A phenylalanine at the end of a glutamate-rich stretch of helix was the most distinctive residue of the site on the target, a bacterial C4-type zinc ribbon domain-containing protein. The binder was a helical miniprotein of 75 residues. Binding was never measured, and all structures and outcomes described here were computed predictions.

Target sequence: MHPQLEILLQLQDLKSQRRELAEGTDESRVEVQEFHIDLQRALAELDQKIQEIEAELPENLRRRYQQIEGRGRAVVPVINGTCYGCFMSIPTAVVHEIQRNDAIRSCDHCGRILYGVG

Starting binder: MSLAAFRVLRAIRRYIGKEAVEKAIEFQDEYVKEGRSKKAFRKFRRKLLKEARKAPNSSAPDMIRRALRLFLLFQ

The two are predicted to dock like this:
């Protein structure tokens, strides 16, 4: 997988987890209790790792991620030829390129960053 | 429990099910007992992905791979 695509996926996962823990969703509270997590320590560790990973990301990709993030998930899979951000079809040749996971590729309809599963 | 372990167990619970959490804890304990080596990690990853492929949720393998990519960074 392209290194910058991996960084973007890692960043999205960390921010998603940070948001859920901070909001205290029912599922998150159950997991914190079940696994005996120190919530304040976990939030601090997530914040530190998010900062480290954001610093590794080129400025143009960081800005692009932040622009999309405000509208929902910025990095989404292509499944059965479909962008899982906007649910528009992607041309078959483009799907094959995305599935290589060797570059930063975007949906022509919504601008979200795409990755292949499999 | 470490944040790294929590991320993996959380993914197992959400995308495979609570019944797989005990297996995942056992696999993590094996990884620790084997010294957290690269070889031990590859075995740990292989066992978790085997469980993920059995899951009815087709996203489970992708979500477990994503949790594991960060696992070593939080060691």

In the starting model, binder helix 1 lay against that phenylalanine, target F35, and the nearby glutamates, while helix 4 met the target around E6, Q10, D13, L14 and K49. Each mutant was made from, and compared with, the best design up to that point, termed the parent.

The mutation R14Y replaced a helix 1 arginine that formed salt bridges with target E20, E27 and E31. In this binder, it was predicted to reduce binding. The mutant could not be placed reliably on the target, but a neutral tyrosine would presumably have left the clustered carboxylates short of a counter-charge.

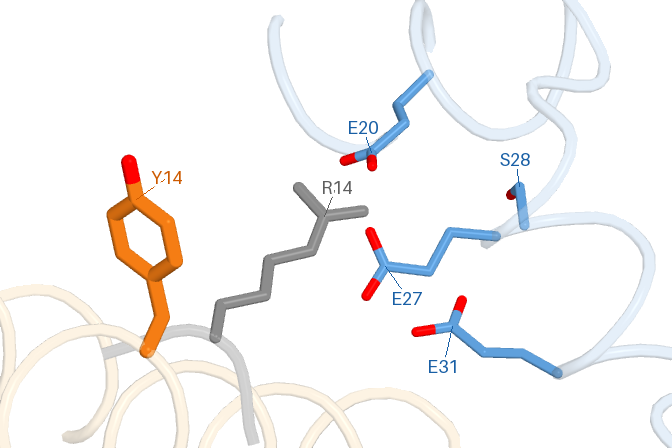
The R14Y site, with the old side chain in gray, the new one in orange, and target E20, E27, S28 and E31 in blue. The close-ups each come from a single predicted structure, whose polar contacts are dashed; the description keeps to bonds found in a majority of the models.

R14K exchanged the same glutamate-bridging arginine for lysine. This mutant was expected to associate less readily than the parent, and its bound position was uncertain. Charge alone therefore seemed insufficient, perhaps because the broad guanidinium group of arginine can share hydrogen bonds among carboxylates more easily than a lysine amine.

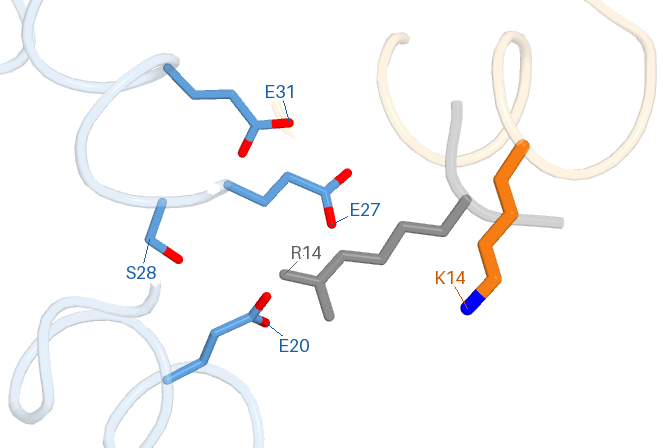
R14K beside target E20, E27, S28 and E31.

R14E reversed the charge at that position and was paired with F74R in helix 4, where the phenylalanine rested against target L14 and K49. Set against the parent, the double mutant was far inferior in predicted binding, and no dependable complex emerged. Repulsion from the glutamates and a charge at a nonpolar contact were both plausible causes, although their shares could not be separated.

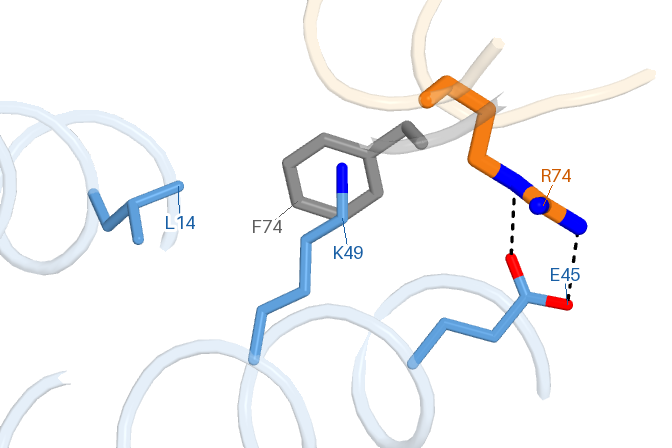
F74R with target L14, E45 and K49.

I12T altered a helix 1 isoleucine that made no consistent contact with the target. The binder's modelled hold was stronger, and this mutant became the parent. The threonine made no consistent contact either, so the interface offered no explanation for the gain.

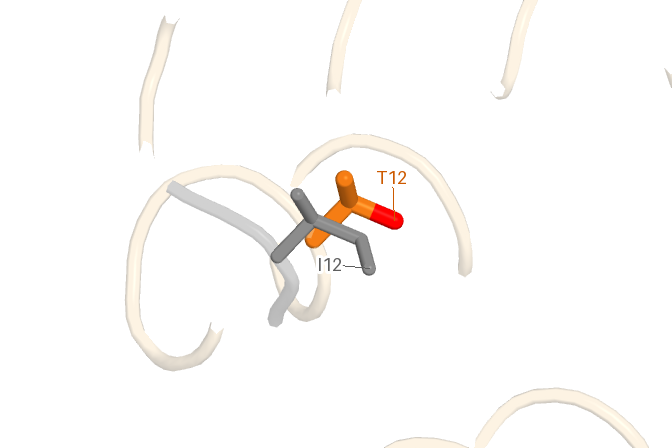
The I12T site, with no target residue near enough to be drawn.

L9P substituted proline for a helix 1 leucine that leaned on target F35. The mutation sharply reduced predicted binding and left the binder's placement unresolved. Proline lacks the amide hydrogen needed for helical hydrogen bonding, so it probably distorted helix 1 as well as removing a nonpolar contact.

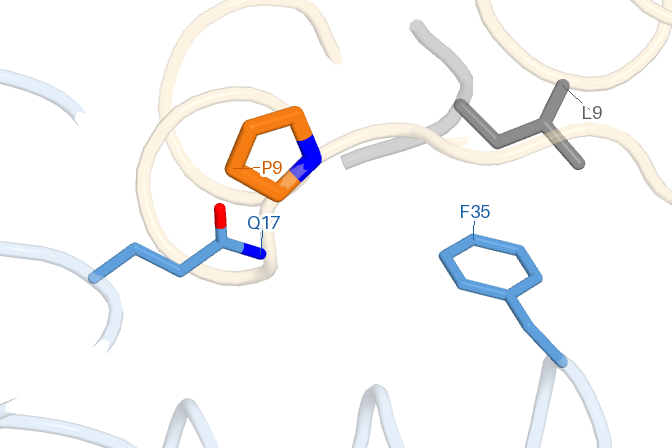
L9P superimposed on the parent's pose, near target Q17 and F35.

R10Y removed an arginine that lay along target Q17 and E31 and paired its charge with E20 and E31. The mutant was predicted to associate far less readily than the parent. No trustworthy arrangement was found, and a rigid, uncharged ring was probably a poor substitute for a flexible cation reaching between acidic side chains.

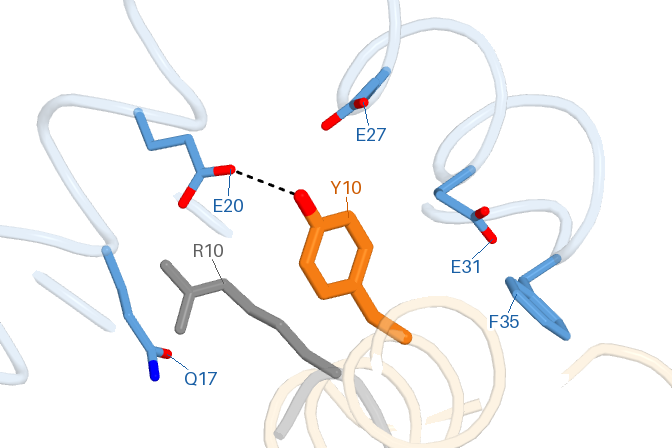
R10Y among target Q17, E20, E27, E31 and F35.

F6R changed the helix 1 phenylalanine nestled among target L21, E31, F35 and I37. Compared with that of the parent, its computed binding was much poorer, with no well-defined complex. Despite the acidic surroundings, this patch was largely hydrophobic, and it would probably not have repaid the cost of stripping water from an arginine.

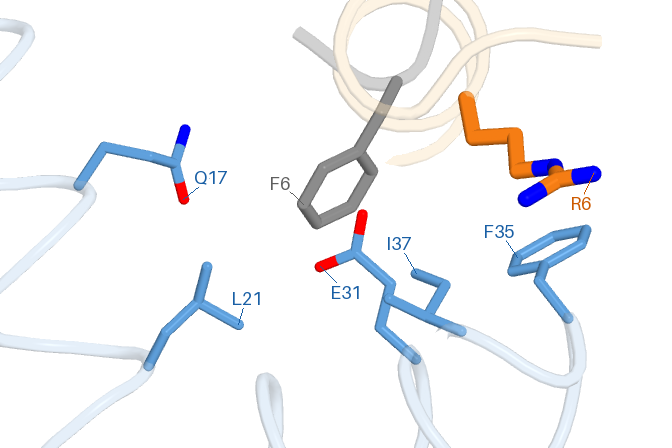
F6R with target Q17, L21, E31, F35 and I37.

K18R, in helix 2, replaced a lysine that only grazed target E34. The predicted hold on the target was essentially unchanged, and the mutation was not kept. The arginine did form a salt bridge with E34, but an ion pair at the rim of an interface competes with water and may contribute little.

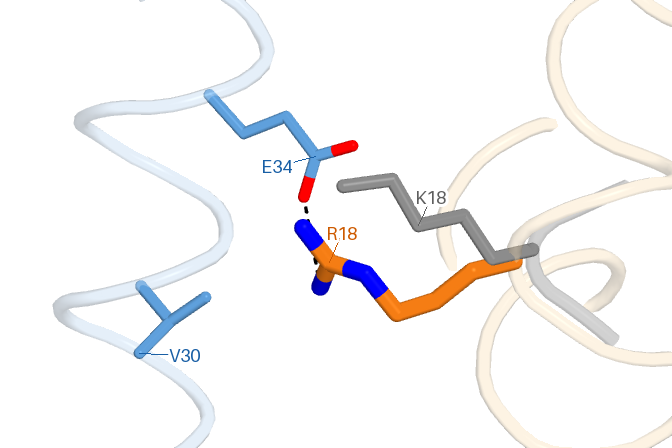
K18R beside target V30 and E34.

L3R and K18Y were introduced together, replacing the helix 1 leucine that contacted target E45 and L46 and the lysine at the fringe of target E34. In this binder, the pair greatly reduced predicted binding, and the new contacts could not be assigned with confidence. Loss of the leucine's nonpolar packing was a reasonable explanation, but neither mutation was examined alone.

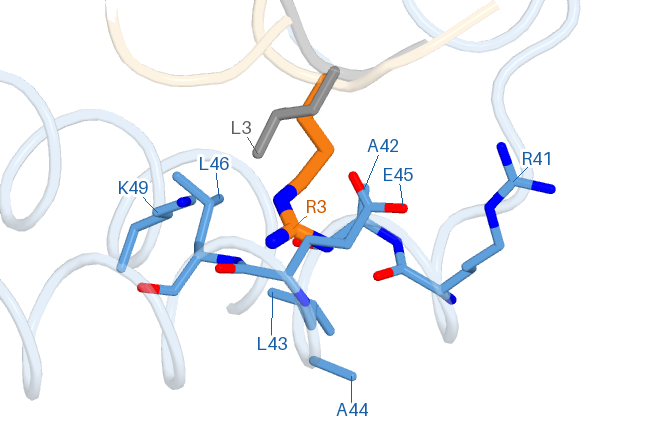
L3R overlaid on the parent's pose, with target R41, A42, E45, L46 and K49 among the residues drawn.

R14N and F74Q placed neutral amides where the parent had an arginine bridging target E20 and E31 and a phenylalanine against target L14 and K49. The mutant was expected to associate much less readily, and it adopted no reliable bound position. Since no repulsive charge had been added, the result suggested that simply losing the salt bridges, the aromatic packing or both was costly.

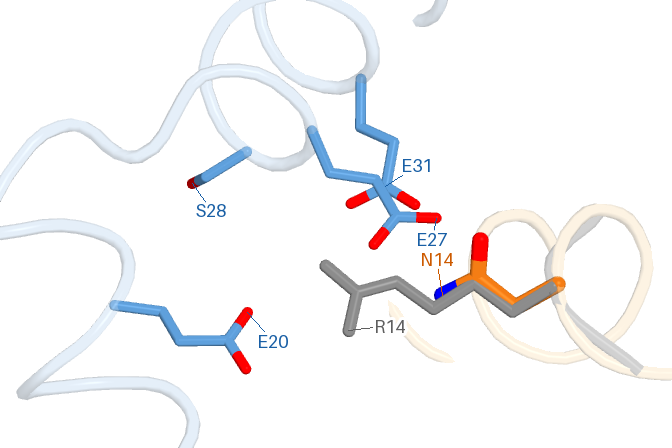
R14N superimposed on the parent's pose, near target E20, E27, S28 and E31.

F6L put leucine in place of the ring that touched target L21, E31, F35 and I37. Set against the parent, its modelled binding was inferior. The leucine reached only F35 and I37, and the binder shifted. Binder R7 and R10 gained salt bridges to target E31 and E27, respectively, while binder M1, L3 and R7 lost their respective contacts with target I37, E45 and L14. Leucine apparently fitted the patch in a way that cost packing elsewhere.

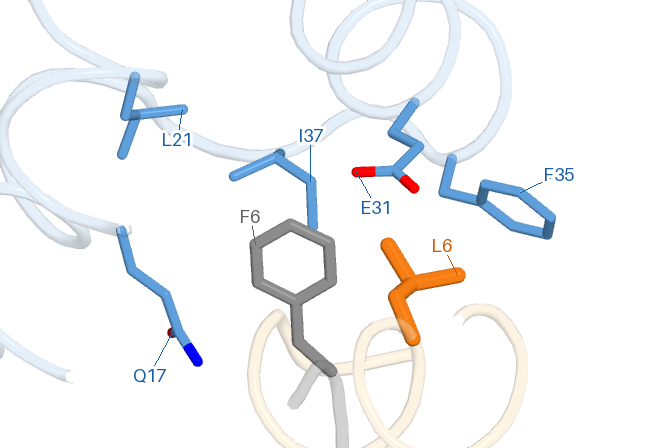
F6L with target Q17, L21, E31, F35 and I37.

M1N changed the binder's first residue, a loop methionine lying against target F35 and I37. The computed hold on the target was far weaker, and the binding geometry was left in doubt. A short, polar asparagine was probably unable to cover these hydrophobic side chains as methionine had.

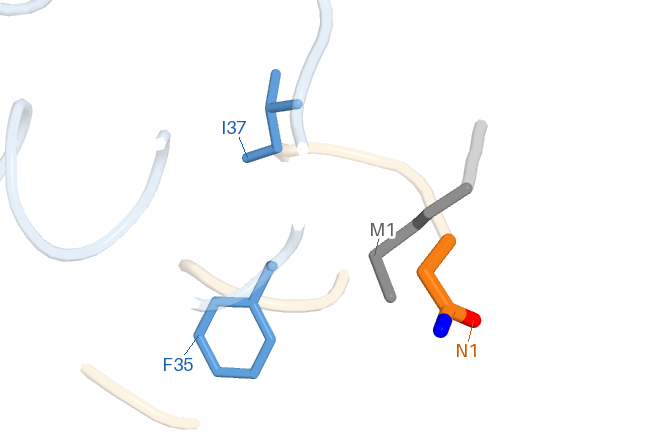
M1N next to target F35 and I37.

K18H was combined with R69S, replacing the lysine that brushed target E34 and a helix 4 arginine that lay against target E6 in a salt bridge. Together they greatly boosted predicted binding, and both were carried forward. H18 formed a hydrogen bond to target E34, and S69 to target E6 and Q10. Binder D62 also settled against target Y115 and V117, hydrogen bonding to the tyrosine, while binder R7 lost contact with target L14. The smaller serine may have let helix 4 seat more closely, but the gain could not be assigned to either mutation.

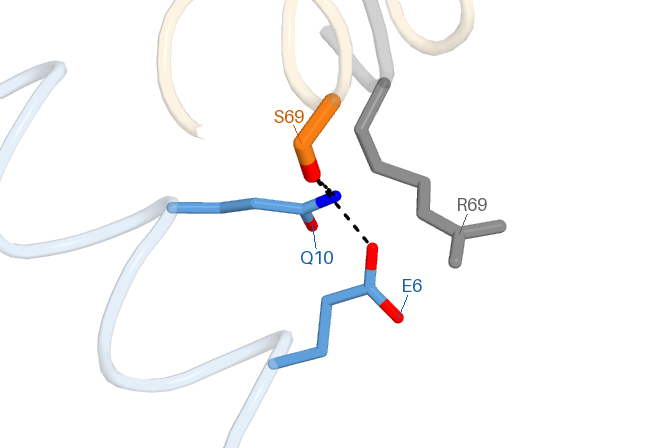
R69S with target E6 and Q10.

In this new parent, F6I replaced the phenylalanine that still sat among target L21, E31, F35 and I37. The mutant was predicted to associate more readily and became the parent in turn. The isoleucine kept all these neighbours except L21. Binder R7 left target Q17 for salt bridges with E20 and E31, binder R10 came against target E27, and binder M1 lost its contact with target I37. An aromatic ring was thus dispensable. The contrast with leucine suggested that the β-branched shape fitted better, although the two were examined in different parents.

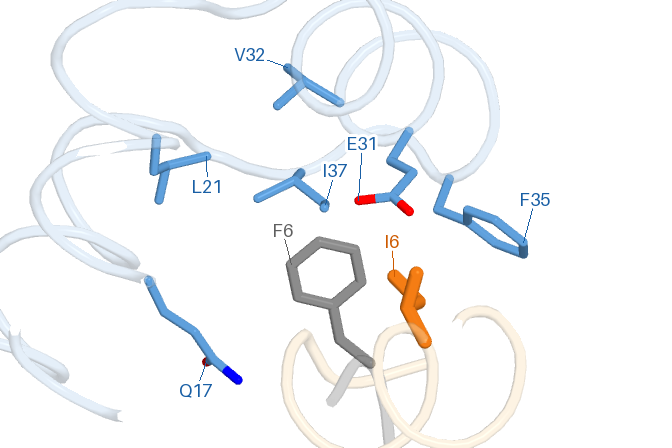
F6I among target Q17, L21, E31, V32, F35 and I37.

L3A shortened a leucine that by now made only glancing contact with target L21, I37, A42 and L46. Relative to the parent, its predicted binding was inferior. The alanine lay against target R41 and A42 and made a backbone hydrogen bond to E45. Binder R7, R13 and R14 gained polar interactions, but I6 came away from target E31 and F35, and R10 from target E27. The bulk of leucine may have helped to position helix 1 even without close packing.

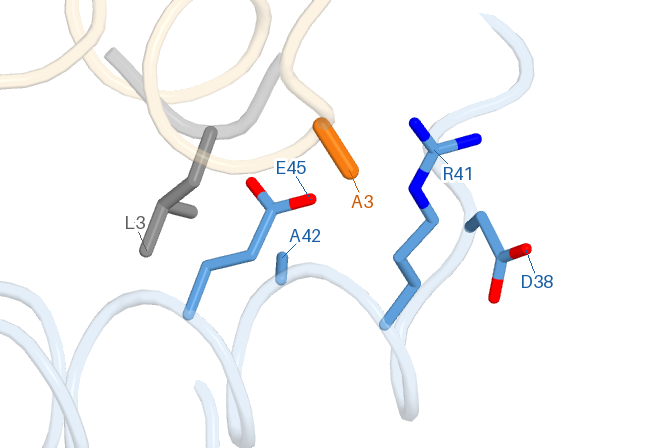
L3A with target D38, R41, A42 and E45, the parent being overlaid on the mutant's pose.

R13A and R14F replaced adjacent helix 1 arginines, each of which formed a salt bridge with target E27 in the parent. The binder's modelled hold was much weaker. Neither new residue engaged the target consistently, and the only added contact was between binder R7 and target E31. As with the earlier mutations of R14, the likely cause was lost pairing with the glutamates, although the separate contribution of R13 remained unknown.

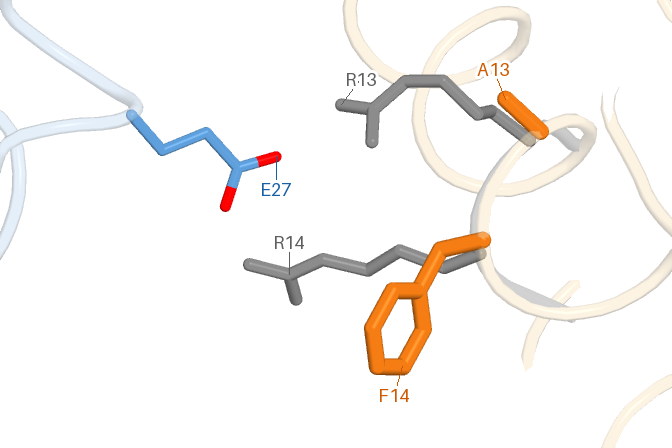
R13A and R14F near target E27.

R7L exchanged another helix 1 arginine, then paired with target E20 and E31, for leucine. In this binder, the mutation was predicted to boost binding, and it was retained. The leucine rested on target Q17, to which binder R10 now formed a hydrogen bond. Binder L3 and L9 regained contact with target E45 and F35, respectively, whereas I6 lost its packing against target E31 and F35, and R10 against target E27. R7 may have been redundant where other arginines could serve the same glutamates, making a nonpolar contact more useful.

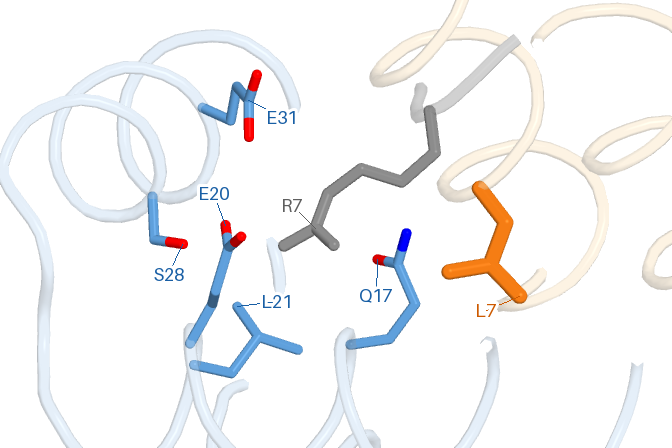
R7L with target Q17, E20, L21, S28 and E31.

This mutant was the best design overall. It carried F6I, R7L, I12T, K18H and R69S, its interface was modelled with confidence, and its predicted binding was far better than that of the starting binder.

Final binder: MSLAAILVLRATRRYIGHEAVEKAIEFQDEYVKEGRSKKAFRKFRRKLLKEARKAPNSSAPDMIRRALSLFLLFQ

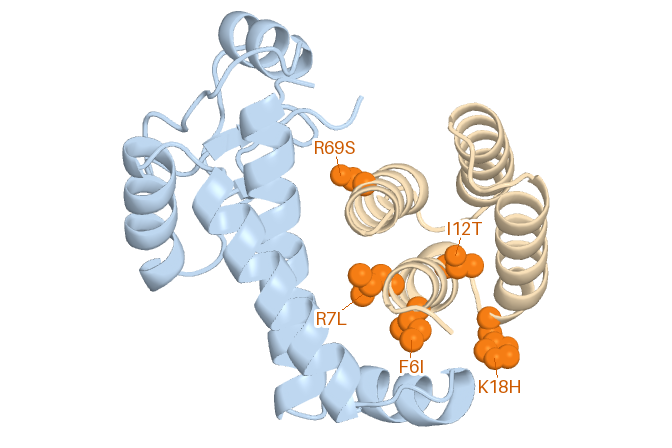
The whole final complex, with the target in pale blue, the binder in pale orange, and side chains that differ from the start as orange spheres.

Taken together, the predictions favored a helix 1 that presented arginines to the target's glutamates and hydrophobic side chains to the surface beside them. Binder R10 and R14 paired with target E20 and E31, and R13 with E27, E31 and E34. Around them, the preferred residues were leucine at position 3 against target E45 and L46, isoleucine at 6 against I37, and leucine at 7 against Q17, with binder L9 and V21 covering target F35. On helix 4, L70, L73 and F74 supplied nonpolar packing around target Q10, L14, K49 and I53, while D62 and R66 made polar contacts with target Y115 and D13, although none of these was mutated alone. Hydrogen-bonding H18 and S69 were favored as a pair, and T12 for reasons the contacts did not reveal.

The predictions disfavored replacing binder R10 or R14, even with lysine in the latter case, and disfavored proline within helix 1, arginine or leucine at position 6, and alanine at position 3. Asparagine at position 1 was also poorly tolerated, although M1 was not part of the final interface. Extra salt bridges offered no assured advantage, and positive charge appeared to help only where it was well placed against the target's acidic residues.